The target is the periplasmic component of an ABC-type Fe3+-hydroxamate transport system from Methanoculleus: MVHAILVCLGVTSDADLARIWAGVIRDDFIHDLHGKIQRIDGYLGLIRELGERSGRPEAAERLASYISDQVALVSSAVEGCRRPRVYYSMGTPLFALNAERFEMDLVEAAGGDPVNRRIERAGKPGVNITPEEFAAFNPEYIFISGFLSAPASDYLAACRRMGLSADAIELGRVYTMPPGWDFGNPRWVLGLTAIAGTLHPERAKFDIAAEQDRFYRTFYGTSAAAVSGNRSFYRP

The starting design is a 74-residue minibinder: GYELSHDQLFEKEESDDLIIMILIALRGRPGFKITKKIIKKLAKALMKMSPEELKKLLEKVIENDDFDVDEIIN

The two are predicted to dock like this:
């Protein structure tokens, strides 16, 4: 998160990254981080804070505007659509991200209905749910957090071994987010675009490969293929 | 400081993301009171871990609500 934002602001020296990170820990910025960054507008505030801490406020405004513009484009494309039920998990199929997580704000902006919002139990970053709770939610789509990514086929096989029942499992609508495409890293703007295109293929007709390449050229000065050929949006 | 390659920068991003997620997970545990001092100790210990070690730890923490925090600090 912090390093990812700083790199997008143009901080690339090991010494500068280490110094700013140490300051974030020293100032207990992590304490406020969880509460502030569970919404898109709170994340933009984090970008501006790191702009100040790195002495790069103009770069921070460019990054914030890039993200805001893309959020507006995606939200406009999906406006008025029926909102498919979406389940968001991390690691194992029954570890549901909690109702307050950023990924819920992301799914809503992409034109989905995150079933995780209906979980009443508190937990961070999520809670273990029962197979019965999962079946009652009956998600149409499943997204797997980029933090503990695995092939969607392996996750789907695990769901079937556990006897989990939902429309998403029957139809094989399970998608693995690449690292940084759903939380913490500014690349979540690519995840937003990819989710919208998955939920609303007739309305959200974005070229994900082109959007990924534009992001990488803008903030890393290189194409996505040149940096990490394995960090593409994964589909079953 | 040295200028890092793109692959080195993305590896640092991965470690940072895992550390922050582990801190969020440990802090969110019911009945567990984390002070600012404990968070600083946890962050320092986590910064010494490899990305592979951090992933395994995150898996343990999300799978078990009763994971022993002292195993990280000590």
């Amino acid at each position: 998160m912090v390093h990812a934002i700083l790199v997008c602001l143009g901080v690339t020296s090991d010494a500068d990254l280490a110094r700013i990170w140490a300051g974030v820990i020293r100032d207990d910025f992590i304490h406020d981080l969880h509460g502030k960054i569970q919404r898109i507008d709170g994340y933009l505030g984090l970008i501006r804070e790191l702009g100040e801490r790195s002495g790069r406020p103009e770069a921070a405004e460019r990054l914030a505007s890039y993200i805001s513009d893309q959020v507006a484009l995606v939200s406009s494309a999906v406006e008025g659509c029926r909102r498919p039920r979406v389940y968001y998990s991390m690691g194992t199929p029954l570890f549901a991200l909690n109702a307050e997580r950023f990924e819920m704000d992301l799914v809503e902006a992409a034109g989905g209905d995150p079933v995780n919002r209906r979980i009443e139990r508190a937990g961070k970053p999520g809670v273990n749910i029962t197979p019965e709770e999962f079946a009652a939610f009956n998600p149409e789509y499943i997204f797997i957090s980029g933090f503990l990514s695995a092939p969607a086929s392996d996750y789907l096989a695990a769901c079937r071994r556990m006897g989990l029942s939902a429309d998403a499992i029957e139809l094989g609508r399970v998608y693995t987010m690449p690292p940084g495409w759903d939380f913490g890293n500014p690349r979540w703007v690519l995840g937003l675009t990819a989710i919208a295109g998955t939920l609303h293929p007739e309305r959200a007709k974005f070229d994900i490969a082109a959007e990924q390449d534009r992001f990488y050229r803008t903030f890393y000065g290189t194409s996505a293929a040149a940096v990490s050929g394995n960090r593409s949006f994964y589909r079953p | 400081g040295y200028e890092l390659s793109h692959d080195q920068l993305f590896e640092k991003e991965e470690s940072d993301d895992l550390i922050i997620m582990i801190l969020i997970a440990l802090r969110g545990r019911p009945g567990f009171k984390i002070t600012k001092k404990i968070i600083k100790k946890l962050a320092k210990a986590l910064m010494k871990m490899s990305p592979e070690e951090l992933k395994k730890l995150l898996e343990k923490v999300i799978e078990n609500d009763d994971f022993d925090v002292d195993e990280i600090i000590n």

The binder's first helix runs along the site, passing target residues M1 to A4, R187, W21, F147 and P125. Its opening loop pairs backbones with target T12 and D14. The second helix lies against target I25 to D28, and the third reaches target F95 and L148.

All structures and binding outcomes here are computed predictions, with no experiment behind them. Each round alters the baseline, the best design so far.

## Round 1: D16Y and I24H

In the first helix, D16 hydrogen-bonds to the backbone of target M1, V2 and H3, while I24 rests against target H34. The calculation disfavors the pair of changes.

H24 gains a hydrogen bond to target H34, but Y16 gives up all the backbone bonds. A small carboxylate suits the exposed amides at the start of a target helix, so losing it is the likelier cost.

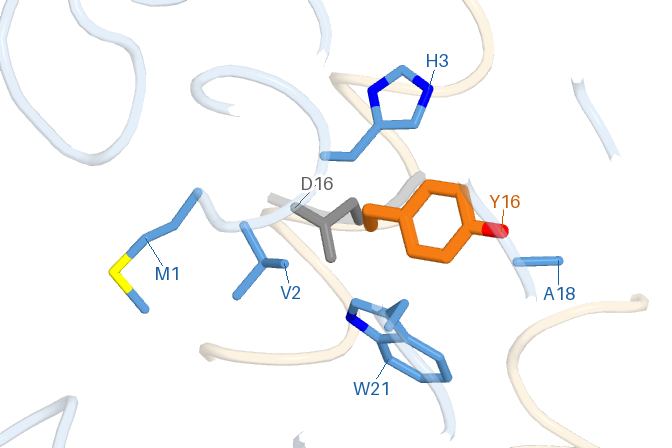
D16Y beside target M1, V2, H3 and W21, with the old side chain gray, the new one orange and target residues blue. These views use one predicted model apiece and draw its polar contacts as dashes; the discussion ignores those that don't recur across predictions.

## Round 2: E13D and I62L

E13, in the first helix, forms a salt bridge with target R187 and a hydrogen bond with N185. I62, in the third, touches target M90, F95 and P125. Together the changes are predicted to be harmless but no help, and the baseline stays.

The shorter D13 still reaches target N185 but loses the salt bridge, and L62 keeps target F95 and P125. Both positions seem to accept a close chemical relative.

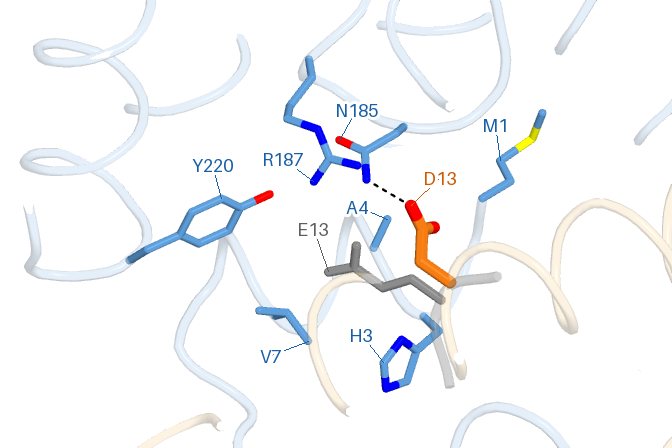
E13D near target A4, N185 and R187.

## Round 3: K12E, D16L and M21V

Along the first helix, K12 pairs with target D14, D16 holds the target's N-terminal backbone, and M21 nestles among target P125, F147 and F183. This variant is predicted to bind far more weakly.

No reliable pose emerges. Plausible causes include an acid facing target D14, lost backbone bonds and a shorter reach at position 21, but they cannot be separated.

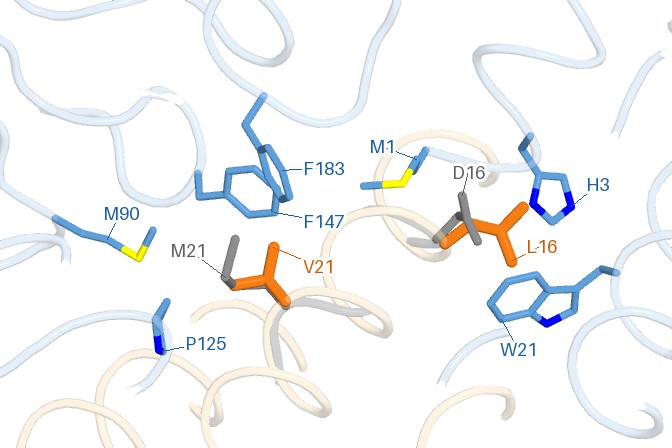
D16L and M21V laid onto the earlier design's pose, near target M1, H3, P125 and F147.

## Round 4: L4F, D7L and K12Y

Loop residue L4 pairs its backbone with target T12, D7 only grazes target V227, and K12 bridges to target D14. The changes are expected to reduce affinity sharply.

The binder cannot be placed with confidence. Losing K12 is common to this round and the previous one, which suggests that its charge matters without proving it.

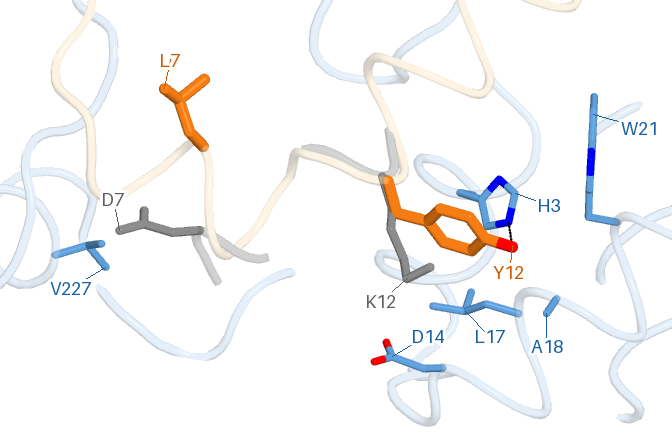
K12Y and D7L with target H3, D14 and V227.

## Round 5: G1A, I20L and L58E

G1 lies at the fringe, by target A15. I20 fits among target M1, W21, I30 and L33, and third-helix L58 leans on target L148. The calculation strongly disfavors this set.

Without a trustworthy pose, the reasons are guesses. Leucine's different branching may fit the pocket poorly, or glutamate may be costly beside a nonpolar surface.

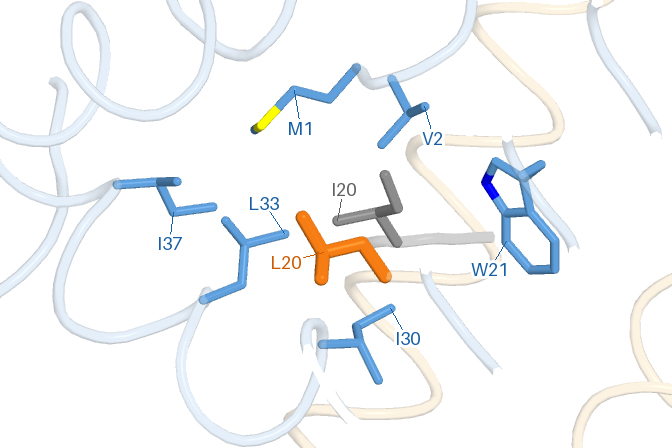
I20L among target M1, W21, I30 and L33.

## Round 6: Y2K, A25Y and R27Q

Y2 pairs its backbone with target D14. Late in the first helix, A25 touches target P125 and R27 bonds to the backbone of target H31. The combination is predicted to be helpful and becomes the baseline.

K2 keeps the backbone bond, Y25 lies against target P125, and Q27 makes only faint contact. Aromatic rings sit well on proline, so Y25 may supply the gain, though it is not tested alone. Binder D65 also gains a salt bridge to target K124, but that appeared in rounds 1 and 2 without a net benefit.

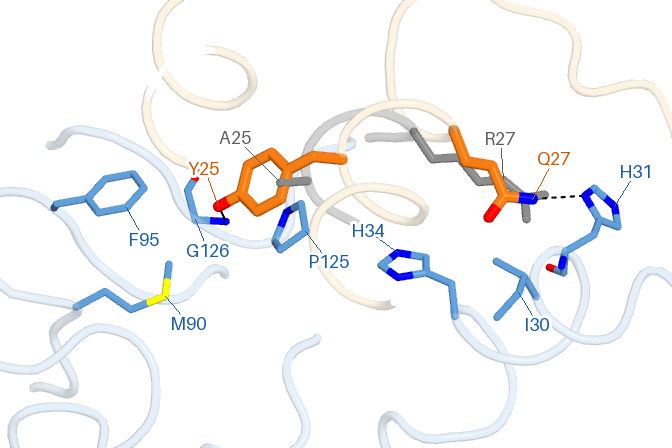
A25Y and R27Q near target H31, H34, P125 and G126.

## Round 7: I24Y and G28S

I24 contacts target H34, and G28, a helical turn further on, just brushes target G123. This design is predicted to bind more tightly, so both changes carry forward.

Y24 spreads across target H34, R101 and P125 and hydrogen-bonds to E100. S28 meets target G123 and K124. Both larger side chains probably fill space that was going unused.

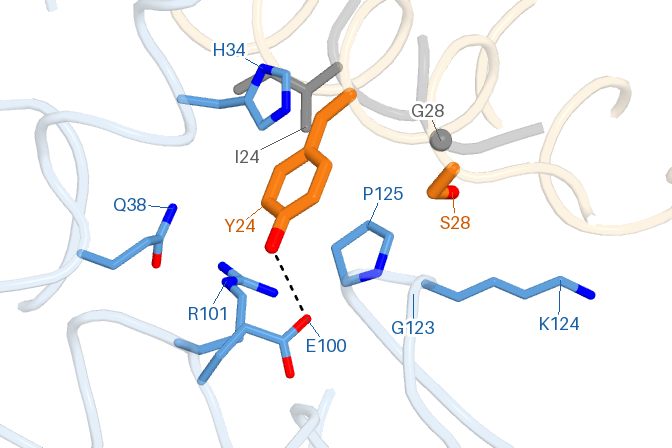
I24Y and G28S with target H34, E100, R101, G123 and K124.

## Round 8: Y25F and I62L

In the current baseline, Y25 covers target P125 and hydrogen-bonds to the backbone of G126, while I62 touches target F95. A large loss of affinity is expected from these changes.

Both new side chains find nonpolar contacts, but the bond to target G126 disappears, as does the one from Y24 to target E100. Since I62L was tolerated in round 2, suspicion falls on F25. A bulky ring without its hydroxyl may settle differently and disturb its neighbors.

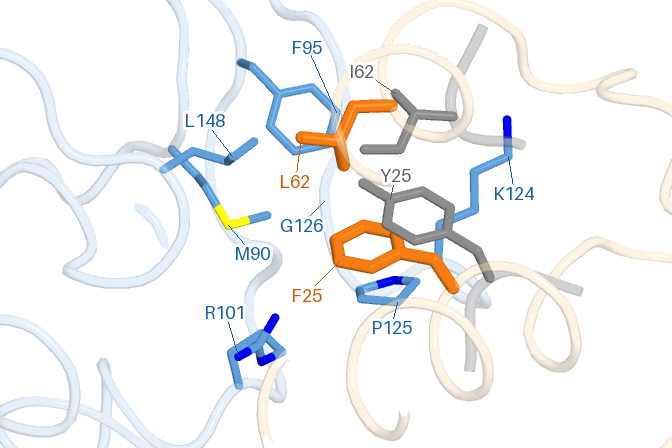
Y25F and I62L beside target M90, F95, P125 and G126.

## Round 9: Y25E and K40L

Y25 engages target P125 and G126. K40, in the second helix, forms a salt bridge with target D28 and bonds to the backbone of R26. The pair is predicted to be very harmful.

E25 still touches target P125 but misses G126, and L40 barely reaches target I25. Polar contacts vanish at both sites, and either change could be responsible.

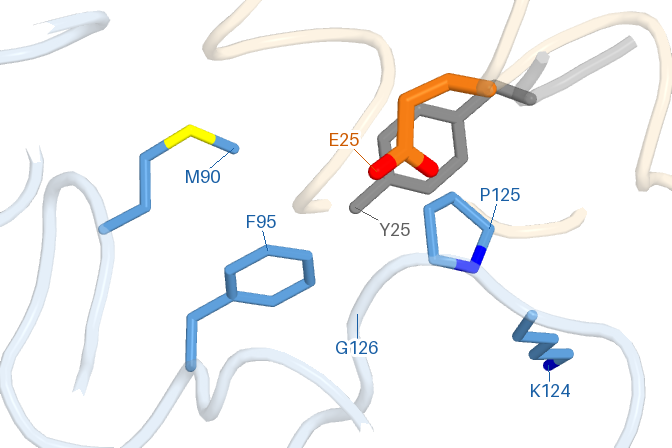
Y25E near target K124, P125 and G126.

## Round 10: K40H and A43L

K40 contacts target I25, R26 and D28, and nearby A43 also sits on target I25. Predicted affinity hardly moves, and neither change is kept.

H40 hydrogen-bonds to target D28 and the I25 backbone, while L43 extends to target I30. These contacts may roughly repay the lost salt bridge.

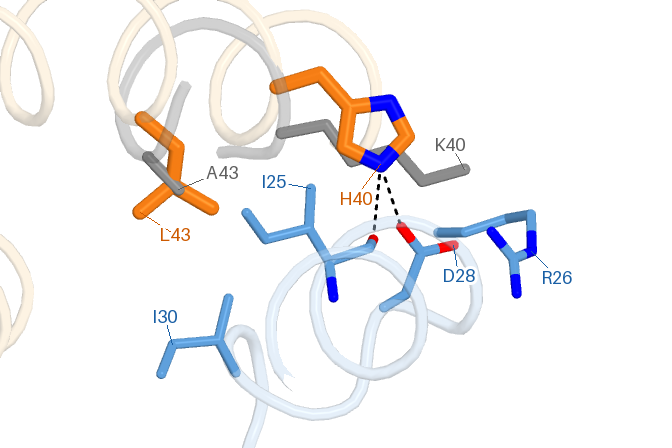
K40H and A43L with target I25, R26, D28 and I30.

## Round 11: E13F and I62P

E13 holds target N185 and R187, and I62 rests on target F95. The variant is heavily disfavored by the calculation.

F13 lies against target H3, A4 and V7 but makes neither polar contact. P62 still touches target F95, although proline tends to disrupt helices. The missing acid and a strained third helix are both credible causes.

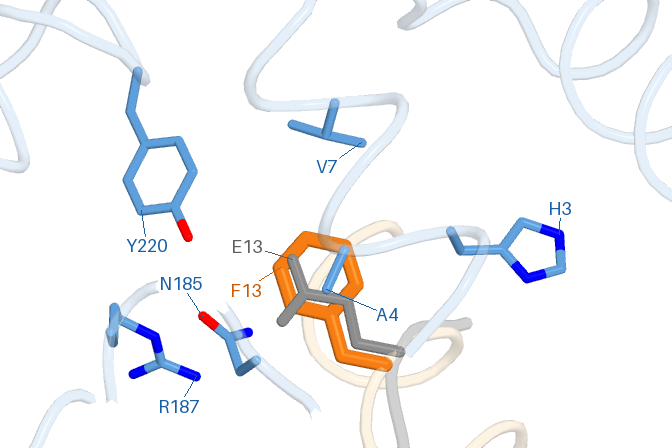
E13F among target H3, A4, V7, N185 and R187.

## Round 12: E13K, K40F and I62L

E13 and K40 form salt bridges with target R187 and D28 respectively, and I62 contacts target F95. Binding is predicted to be much weaker.

The model settles on no dependable pose. Lysine at position 13 would put a positive charge beside target R187, a likely source of repulsion, though the other changes may contribute.

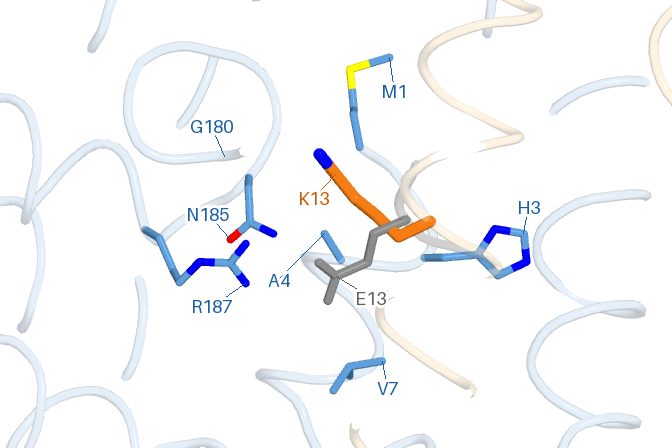
E13K near target N185 and R187.

## Round 13: M21E and Y25T

M21 lies in the patch around target P125 and F147, and Y25 spans target P125 and G126. The calculation has no real preference, so the baseline holds.

E21 finds a salt bridge with target R101 and a hydrogen bond with H34. T25 keeps target P125 but not G126, so that backbone bond is not indispensable. The new polar contacts may compensate, or a small threonine may simply be easy to accommodate.

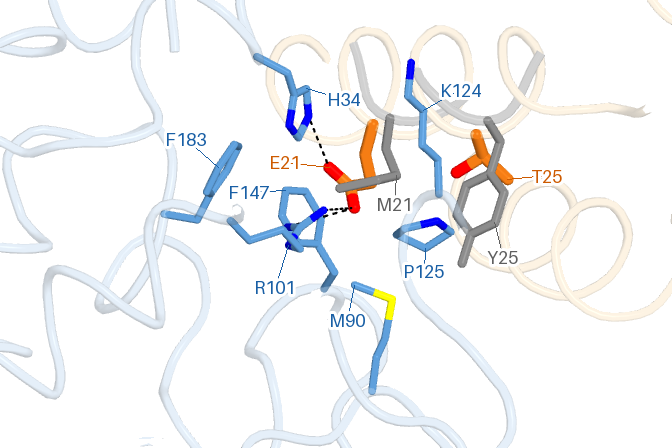
M21E and Y25T with target H34, R101, P125 and F147.

## Round 14: I39H and K40V

On the second helix, I39 touches target H31 and K40 pairs with target D28. These changes are expected to leave affinity about level and are not carried forward.

V40 nearly loses touch with the target, but H39 picks up a hydrogen bond to target D28. One position may be covering for the other.

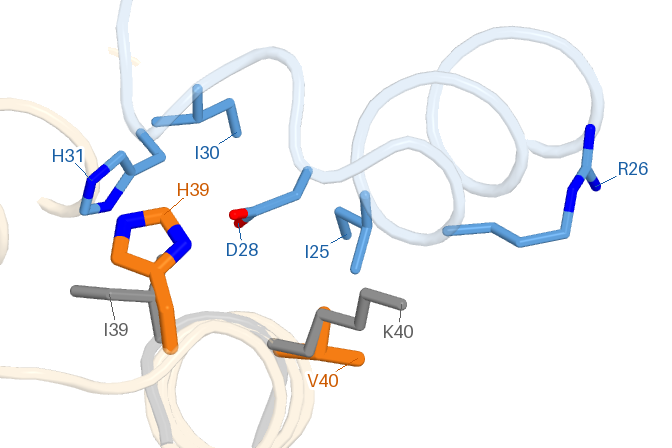
I39H and K40V beside target I25, D28, I30 and H31.

## Round 15: I39T and K40R

Again I39 starts against target H31, and K40 against target I25, R26 and D28. The pair is expected to enhance affinity and joins the baseline.

T39 touches target I30 and H31 and adds a hydrogen bond to the latter. R40 loses the bond to target R26 but preserves the D28 salt bridge, and binder Q27 now bonds to target H34. The benefit plausibly comes from adding polar contacts while keeping the charge pair.

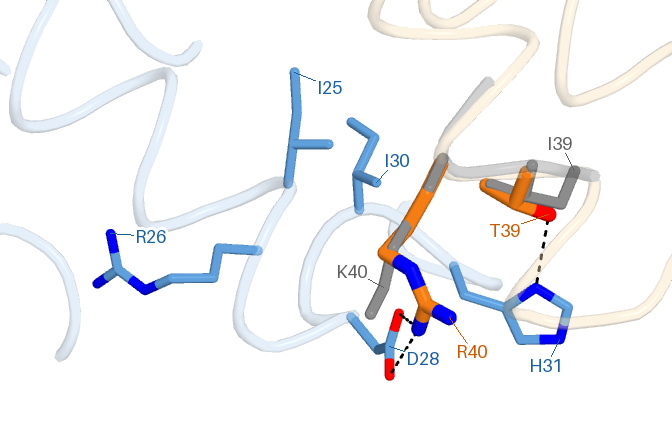
K40R and I39T with target I25, D28, I30 and H31.

## Round 16: Y24D and Y25A

Y24 contacts target H34, E100, R101 and P125, while Y25 runs along target K124 to G126. Replacing both is predicted to be harmful, and the tyrosines stay.

D24 forms a salt bridge with target R101 but lets go of E100 and P125, and A25 makes little contact. The new charge pair apparently cannot replace what the two rings provide.

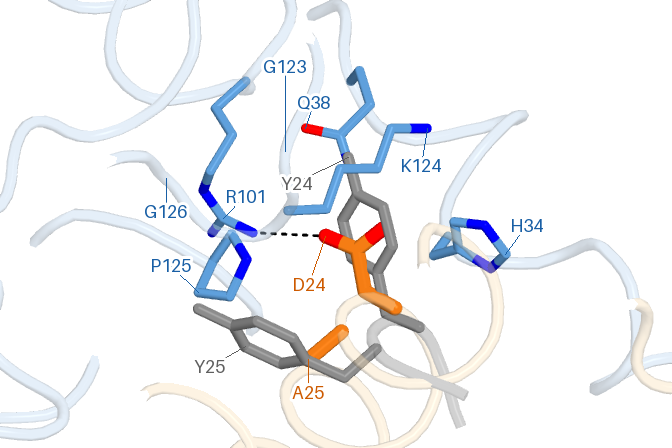
Y24D and Y25A near target H34, R101, K124 and P125.

## The resulting design

The best design overall comes from round 15: GKELSHDQLFEKEESDDLIIMILYYLQSRPGFKITKKITRKLAKALMKMSPEELKKLLEKVIENDDFDVDEIIN

It carries Y2K, I24Y, A25Y, R27Q, G28S, I39T and K40R. Its interface is modelled with confidence, and it is predicted to bind far more tightly than the start.

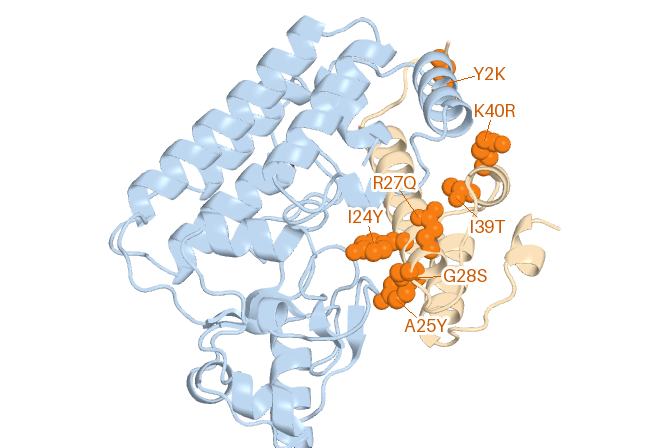
The final complex, with the target pale blue, the binder pale orange and side chains that differ from the start as orange spheres.

## What this target wants

The predictions favor a first helix with polar anchors: K12 for target D14, an acid at 13 near target N185 and R187, and D16 for the target's N-terminal backbone. Further along, they favor I20 in its nonpolar pocket and tyrosines at 24 and 25, which flank target P125 and bond to E100 and G126. Position 21 accepts methionine, or glutamate when paired with T25.

On the second helix, the predictions favor a polar partner for target D28, with T39 and R40 the best combination tried. On the third, nonpolar residues at 58 and 62 cover target F147 and F95.

Because changes always came in groups, the cautions are inferences. The calculations argue against aromatic or positive residues at 13, bulky replacements for D16, loss of the positive charge at 12, phenylalanine or glutamate at 25, and removing both tyrosines at once.